Engineer: The target is the ubiquinone/menaquinone biosynthesis C-methylase UbiE from Marininema, possibly just one domain of it.

Target sequence: MQLFNDHKALRNYMERRGRDDNPNKVLEGPVMSQLIGAVEGLDILDLGCGDAGVGRKMIQQGCRSYTGLEGAPRMAEKAREGLAGTRGQLVETDITEWDYPEDQFDLVISSLVFHYIEEMPQLLKKVYRTLKPGGRLIFSVEHPIVTSCFKGYGTEISQRHEDWRVDDYFYTGERVKHWLGNDVRIFHHTVEEWFLMVQKANFTVDSLRESCPEKRHFSSEKEYRRRMRVPLFLFLKGKK

Starting nanobody, numbered sequentially along the chain: EVQLVESGGGLVQAGGSLRLSCVASGITLGFLGTAWYRQPPGNERDWVATIYDGLTNYADSVKGRFTVSRDNAKNTLYLQMNSLEPEDTATYYCWDEADRIWGQGTLVTVSS

In silico complex, binder last:
């Protein structure tokens, strides 16, 4: 029974299975997992938890408690289903409006949510207050390279568009992206501004990451090379 | 090369059904969402359906008749089209947000 004696072959097999279930598992998930580390015994708050798939995994890994906040009714319904039969808690709420308890959590996480938040400094203050001393905030956003410009995508794009447009990078604030037939409000910040906002909320910034692909996580050289062109996600880790 | 390749179009009578496929190569579909659009003859490209992280949304003109779905293992986006009407005649395109690319299109013709 020698199917996975090759360490590299085993890693490639496990990577392919992760991709099959969740397309973000190849690029966003690995970096978040590295930043989060062990969760056993931790009280965890997940801001914009989606279907709570990450939360279900953390409960299985022995976290002390998991609370997921989700404001979208259809997604909150999926989260309730995902946490059914577990000790995980879902609160259907806007993450900017929740009455955050003081000194309650060891870890606050948020995946691909904060770029939708208009009053980001105000939210970061609430997160700081809700963390225990020594607690951590770990989040991902769409990268500033992605959020800087949305002109011409979705309706008027040439078939032969090989370049990624970066424009108006230093004009921070509201963008309306035409995303898959819908207009969506997001809030563009530079890499520096994300870093400084976290610092100004009294965190020590321990890590800043970008979604640099690792070849071992991709089944093809072409796919890997495609991901090397543009960083899709930015990650920050702050410690209280 | 990076490609999105649509297939499954053709001629169908009103009331009929078709299933379209969009196969991606050189990229992984759906990191930032994926969608179907269509371009009726002589008209601009219109949004049809979106799928992102398990959630779907549809243009009003197709709600209840069309279903978008994705098979991550096959890196493929599907559009099941039921109760087709002549107004559904168009070239159908898939779109991937993360790589900001279109497919080549597949023609659907619905006869009365």
């Amino acid at each position: 029974m020698q199917l996975f004696n090759d360490h590299k072959a085993l890693r490639n097999y496990m990577e392919r299975r992760g991709r099959d279930d969740n397309p973000n598992k190849v690029l966003e998930g690995p970096v978040m997992s590295q930043l989060i580390g062990a969760v056993e015994g931790l009280d965890i708050l997940d801001l914009g938890c989606g279907d709570a798939g990450v939360g279900r995994k953390m409960i299985q890994q022995g976290c002390r408690s998991y609370t997921g906040l989700e404001g979208a009714p259809r997604m909150a319904e999926k989260a309730r289903e995902g946490l059914a039969g577990t000790r995980g808690q879902l609160v259907e709420t806007d993450i900017t409006e929740w009455d955050y308890p003081e000194d309650q959590f060891d870890l606050v996480i948020s995946s691909l949510v904060f770029h939708y938040i208009e009053e980001m400094p105000q939210l970061l203050k609430k997160v700081y207050r809700t963390l225990k001393p020594g607690g951590r905030l770990i989040f991902s956003v769409e990268h500033p390279i992605v959020t800087s410009c949305f002109k011409g995508y979705g309706t008027e794009i040439s078939q032969r568009h090989e370049d990624w447009r970066v424009d108006d990078y230093f004009y921070t604030g509201e963008r309306v992206k035409h995303w898959l037939g819908n207009d969506v409000r997001i809030f563009h910040h530079t890499v520096e501004e994300w870093f400084l906002m976290v610092q100004k909320a009294n965190f020590t910034v321990d890590s800043l990451r970008e979604s640099c692909p690792e070849k071992r996580h991709f089944s093809s050289e072409k796919e890997y090379r495609r991901r090397m062109r543009v960083p899709l996600f930015l990650f920050l880790k702050g410690k209280k | 090369e990076v490609q999105l390749v649509e297939s499954g179009g053709g001629l169908v009578q009103a009331g009929g059904s078709l299933r379209l496929s969009c196969v991606a190569s050189g990229i992984t579909l759906g990191f930032l969402g994926t969608a179907w659009y269509r371009q009726p003859p002589g008209n601009e490209r219109d949004w049809v359906a979106t799928i992102y992280d398990g959630l779907t949304n549809y243009a009003d003109s197709v709600k209840g008749r069309f279903t978008v779905s994705r098979d991550n293992a096959k890196n493929t986006l599907y559009l099941q089209m039921n109760s087709l009407e002549p107004e559904d005649t168009a070239t159908y395109y898939c779109w991937d947000e993360a790589d900001r690319i279109w497919g080549q299109g597949t023609l659907v013709t619905v006869s009365s």

Analyst: All structures and changes in binding here are computed predictions, not laboratory measurements.

Engineer: What happens with F31P and T34S in CDR1?

Analyst: The mutant ranks lower than the starting design. The binder's Phe31 lies against the target's helical Pro23, Asn24, Val26, Leu27 and Arg227, while its Thr34 has no consistent partner. Proline may cover that patch poorly, but with no reliable pose and two edits, the cause is uncertain.

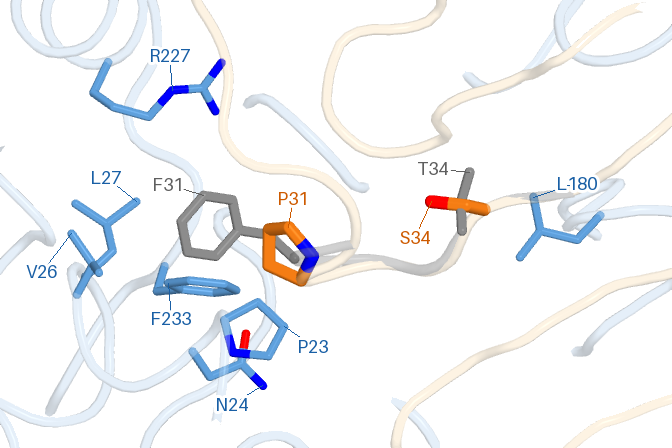
F31P and T34S overlaid on the starting pose near target Pro23, Leu27 and Leu180, with old side chains gray, new ones orange and target residues blue. Dashes in these pictures mark polar contacts in a single prediction; the text goes by what most predictions agree on, which may be fewer bonds.

Engineer: What about Y52W with R100K?

Analyst: The predicted effect is strongly negative. Originally, Tyr52 in CDR2 rests on target Trp179, and Arg100 in CDR3 lies against target Trp164 and hydrogen-bonds to the Val146 backbone. Tryptophan may crowd its site, or lysine may miss arginine's flat, hydrogen-bonding tip. The mutant's placement is too uncertain to tell.

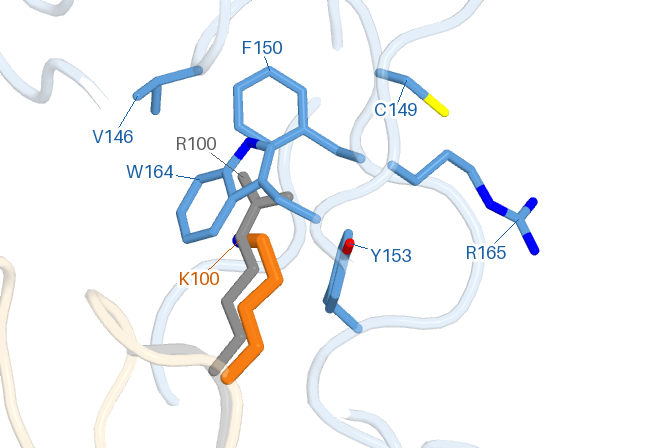
R100K overlaid on the starting pose near target Val146 and Trp164.

Engineer: And T50L with E97F?

Analyst: The modelled interface deteriorates. Thr50 in CDR2 contacts target Leu180, and Glu97 in CDR3 contacts target Trp179. Greasier side chains look suitable for those partners, yet no dependable pose emerges, and the old contacts don't explain why.

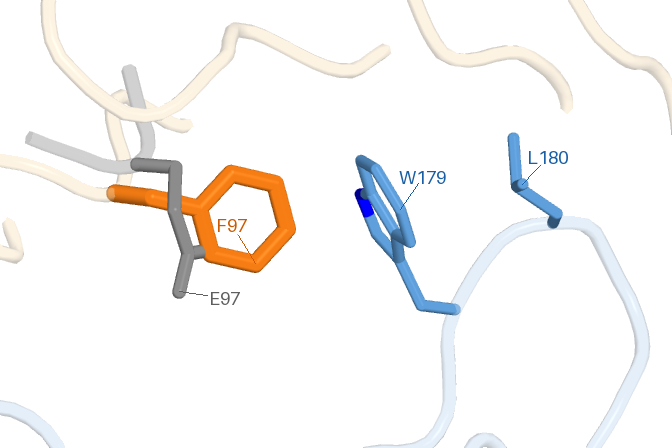
E97F beside target Trp179 and Leu180.

Engineer: How do L55G and R100W fare?

Analyst: They rank far lower, with no clear binding geometry. Glycine removes the CDR2 side chain that meets target Met75, and tryptophan cannot reproduce Arg100's charge and reach beside target Trp164. Either could be responsible.

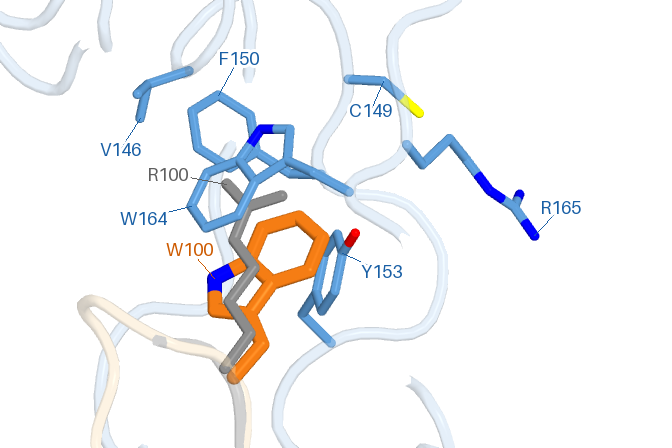
R100W overlaid on the starting pose near target Val146 and Trp164.

Engineer: What do G54R and D99K do?

Analyst: They are predicted to impair binding severely, leaving the pose unresolved. Asp99 in CDR3 forms salt bridges with the target's helical Arg226 and Arg227, so lysine plausibly turns attraction into repulsion. The CDR2 edit also adds positive charge where Gly54 grazes target Lys78.

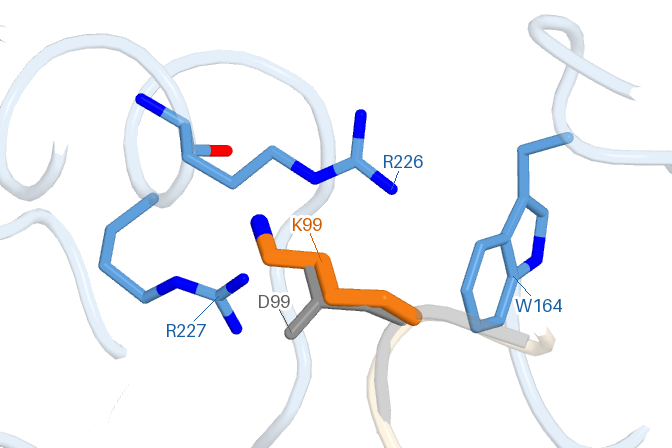
D99K overlaid on the starting pose near target Arg226 and Arg227.

Engineer: How about F31W with W95V?

Analyst: The modelled interface deteriorates sharply, and no trustworthy pose remains. The larger ring may not fit Phe31's place by target Val26 and Leu27, while valine shrinks the CDR3 side chain resting on target Ile157.

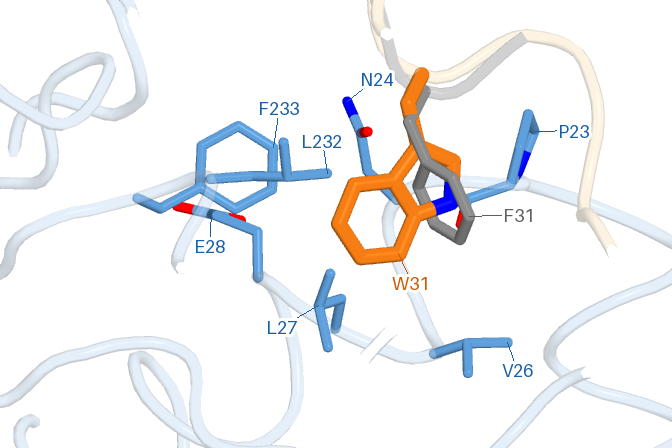
F31W overlaid on the starting pose near target Val26, Leu27 and Phe233.

Engineer: And if F31W comes with D99N?

Analyst: That mutant also ranks far lower and lacks a settled pose. Asparagine keeps Asp99's approximate shape but loses the charge that pairs with target Arg226 and Arg227. F31W is common to both mutants, which makes it suspect without isolating it.

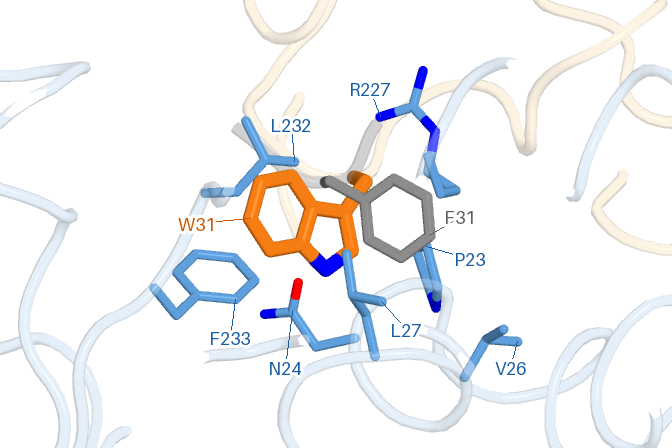
F31W overlaid on the starting pose near target Pro23, Leu27 and Arg227.

Engineer: What comes of G30A and F31R?

Analyst: A large negative effect is predicted. In CDR1, Gly30 only brushes target Pro23, though alanine could restrict the loop. Arginine replaces Phe31's ring with a positive charge in a largely nonpolar patch beside target Arg227. That seems a poor match, but there is no firm pose to check.

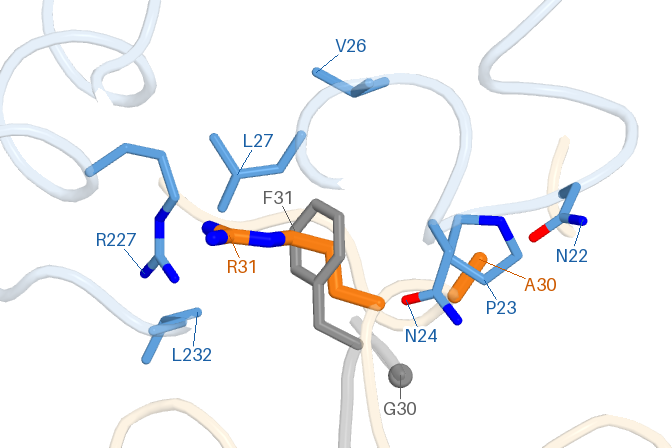
G30A and F31R overlaid on the starting pose near target Pro23, Leu27 and Arg227.

Engineer: What about L32N with T34E?

Analyst: The pair is predicted to impair binding greatly, and the nanobody's position becomes uncertain. Its Leu32 sits against the target's strand residues Glu142 and Phe233, and asparagine probably suits that aromatic ring less well. Glutamate at binder position 34 might also bury an unpaired charge.

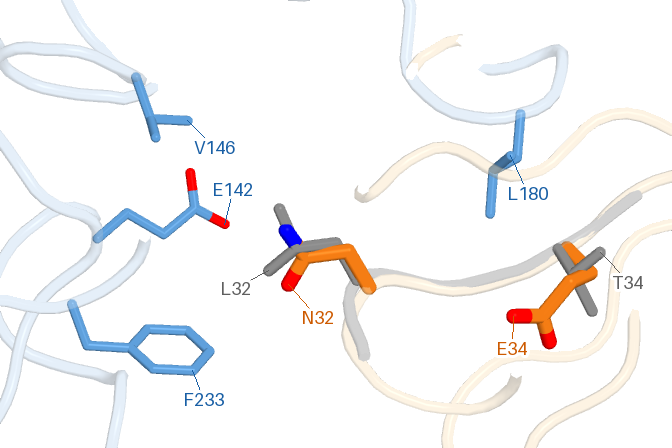
L32N and T34E overlaid on the starting pose near target Glu142, Leu180 and Phe233.

Engineer: How does G26N with E97I compare?

Analyst: It ranks lower, so the start remains the running best. Gly26 in CDR1 skims target Lys222, Glu223 and Arg226, and Glu97 meets target Trp179. The new contacts can't be read reliably, but a hydrophobic replacement for Glu97 again accompanies a decline.

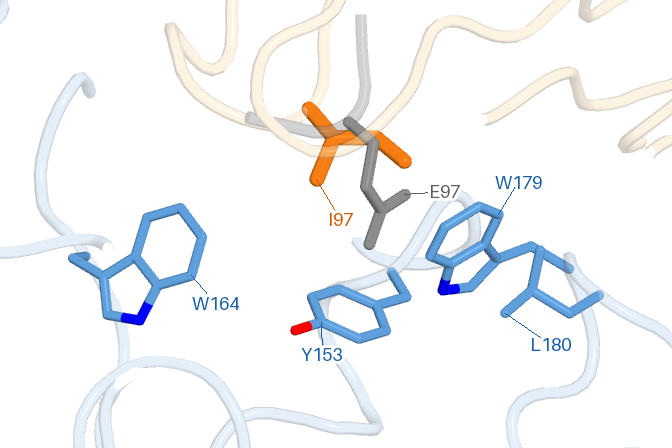
E97I beside target Trp164, Trp179 and Leu180.

Engineer: What happens with T28F and D53N?

Analyst: The modelled interface improves greatly, and both edits enter the running best. In CDR1, Thr28's hydrogen bond to target Glu223 gives way to Phe28 resting on target Pro23 and Val26, nonpolar partners that suit a ring. In CDR2, Asp53 hardly reaches target Met75, whereas Asn53 hydrogen-bonds to target Asn24.

The pose shifts too. Binder Thr50 gains contact with target Trp179, and binder Trp102 gains a hydrogen bond to the target's Glu156 backbone, while binder Arg100 loses its bond to Val146. Neither edit can take the credit alone.

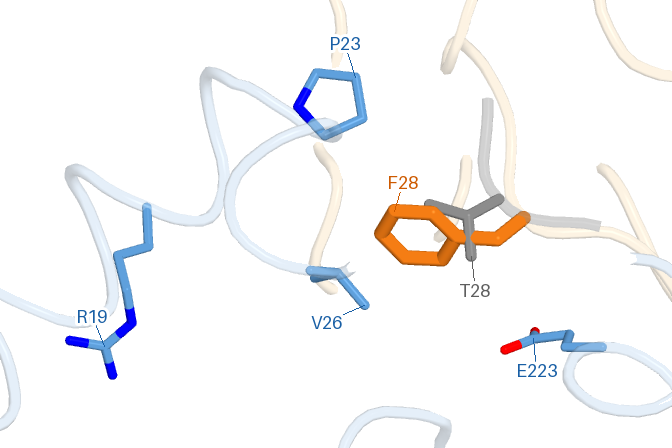
T28F near target Pro23, Val26 and Glu223.

Engineer: On that design, what do I27D and L55M do?

Analyst: The mutant ranks far below the running best, without a credible pose. The binder's Ile27 lies along target Arg226, and its Leu55 against target Met75. Aspartate might seem a good partner for arginine, but nonpolar contact with arginine's long stem may matter more. The milder methionine edit could also contribute.

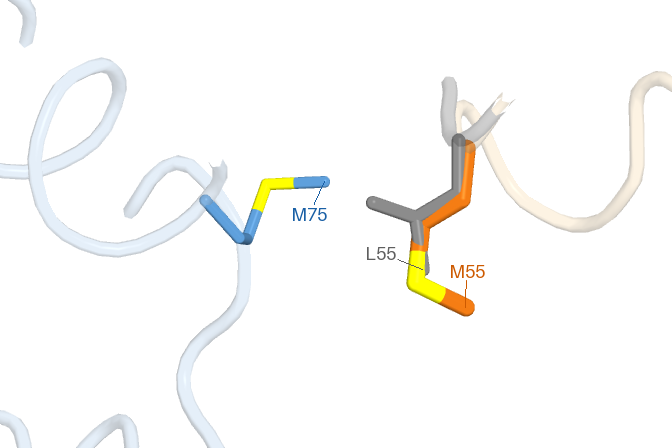
L55M overlaid on the earlier pose near target Met75.

Engineer: And L29P with I101R?

Analyst: The predicted effect is heavily negative, with no well-defined pose. Binder Leu29 only skirts target Pro23, as binder Ile101 does target Gln159 and Arg160, so lost contacts explain little. Proline may distort CDR1, or the new CDR3 arginine may be repelled by Arg160.

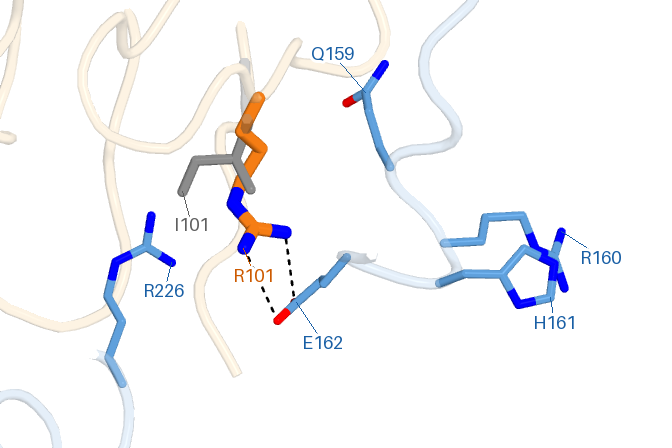
I101R near target Gln159, Arg160 and Arg226.

Engineer: What about D99K with I101Y?

Analyst: The modelled interface deteriorates badly, and the placement is again unreliable. Tyrosine adds bulk at a marginal contact with target Gln159 and Arg160. Lysine reverses the charge facing target Arg226 and Arg227. Every mutant lacking Asp99 falls steeply, which suggests its salt bridges matter, although each carries another edit.

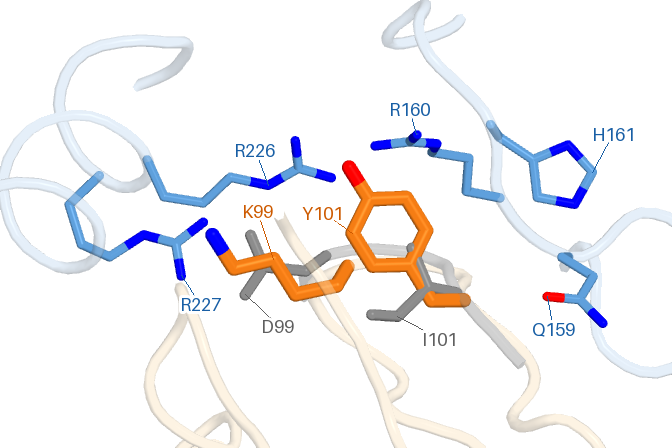
D99K and I101Y overlaid on the earlier pose near target Arg160, Arg226 and Arg227.

Engineer: How do G33A and L55F fare?

Analyst: They are predicted to improve binding, and both join the running best. Ala33 in CDR1, like the glycine before it, only grazes target Trp179 and Leu180. Binder position 55 switches from target Met75 to Val184, a good nonpolar partner for phenylalanine.

Framework residues Tyr37 and Trp47 gain contact with target Trp179, and Trp47's hydrogen bond moves from the Leu180 backbone to that of Trp179. Binder Leu32 loses a backbone hydrogen bond to Trp179, and binder Ala35 loses contact with Leu180. Better seating around this target loop may explain the gain, but the edits can't be separated.

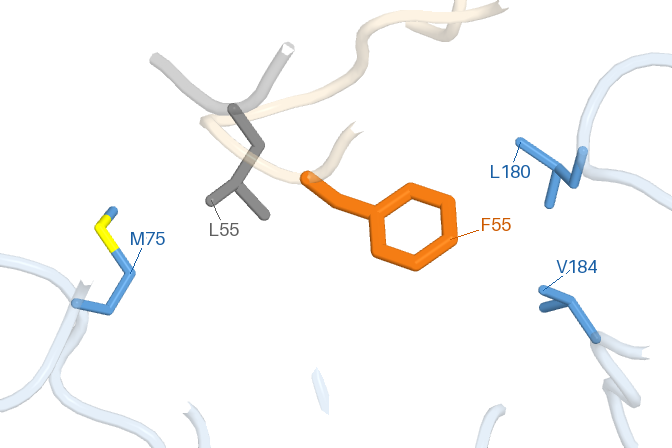
L55F near target Met75, Leu180 and Val184.

Engineer: What do F28D and F31W do?

Analyst: The mutant ranks far lower. Binder Phe28 by now rests on target Glu223, and aspartate puts a like charge there, probably unfavorably despite a backbone hydrogen bond. Binder Trp31 keeps much of the helical patch, adds target Phe218 and hydrogen-bonds to Glu223, but loses Leu232 and the backbone hydrogen bond to Asn24. Binder Phe55 loses target Val184, and binder Trp95 loses target Gly154, which binder Trp102 now touches. New hydrogen bonds need not make a better interface.

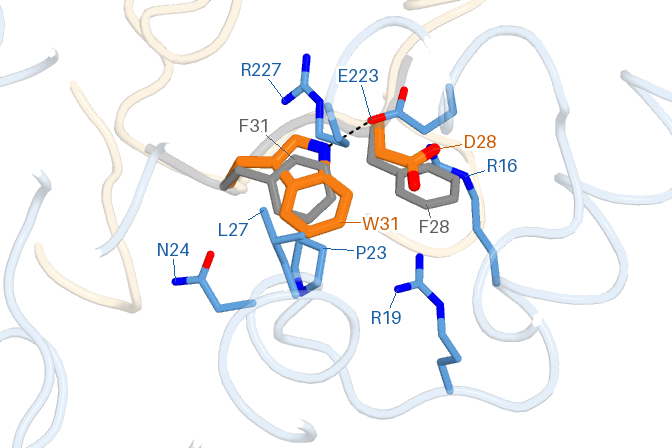
F28D and F31W near target Pro23, Glu223 and Arg227.

Engineer: Which design is best overall?

Analyst: The one carrying T28F, G33A, D53N and L55F. It ranks far above the start, and its interface is predicted with confidence.

Final sequence: EVQLVESGGGLVQAGGSLRLSCVASGIFLGFLATAWYRQPPGNERDWVATIYNGFTNYADSVKGRFTVSRDNAKNTLYLQMNSLEPEDTATYYCWDEADRIWGQGTLVTVSS

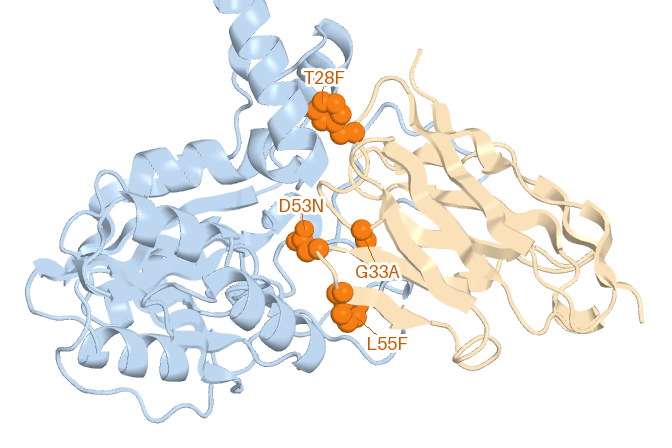
The whole final complex, with the target pale blue, the binder pale orange and side chains that differ from the start as orange spheres.

Engineer: What does this target want from a binder?

Analyst: The predictions favor a nonpolar CDR1, with Phe31 on the target's Pro23 to Leu27 patch, Leu32 against Val146, Leu232 and Phe233, Ile27 along Arg226, and Phe28 on Glu223. They also favor an acidic Asp99 facing target Arg226 and Arg227, and Arg100 against target Trp164.

Around target Trp179, the favored binder supplies aromatic Tyr37, Trp47 and Trp95 together with polar Thr50 and Glu97, the latter also forming a salt bridge with target Lys177. Binder Phe55 covers target Val184, and binder Tyr52 hydrogen-bonds to target Glu142. Asn53 and Ala33 stay as members of favorable pairs, with their own roles unresolved.

Since all edits come in pairs, the cautions are inferences. The predictions discourage replacing the binder's Phe31 even with tryptophan, neutralizing or reversing Asp99, making Glu97 hydrophobic, substituting Arg100, and putting acidic residues or proline into CDR1.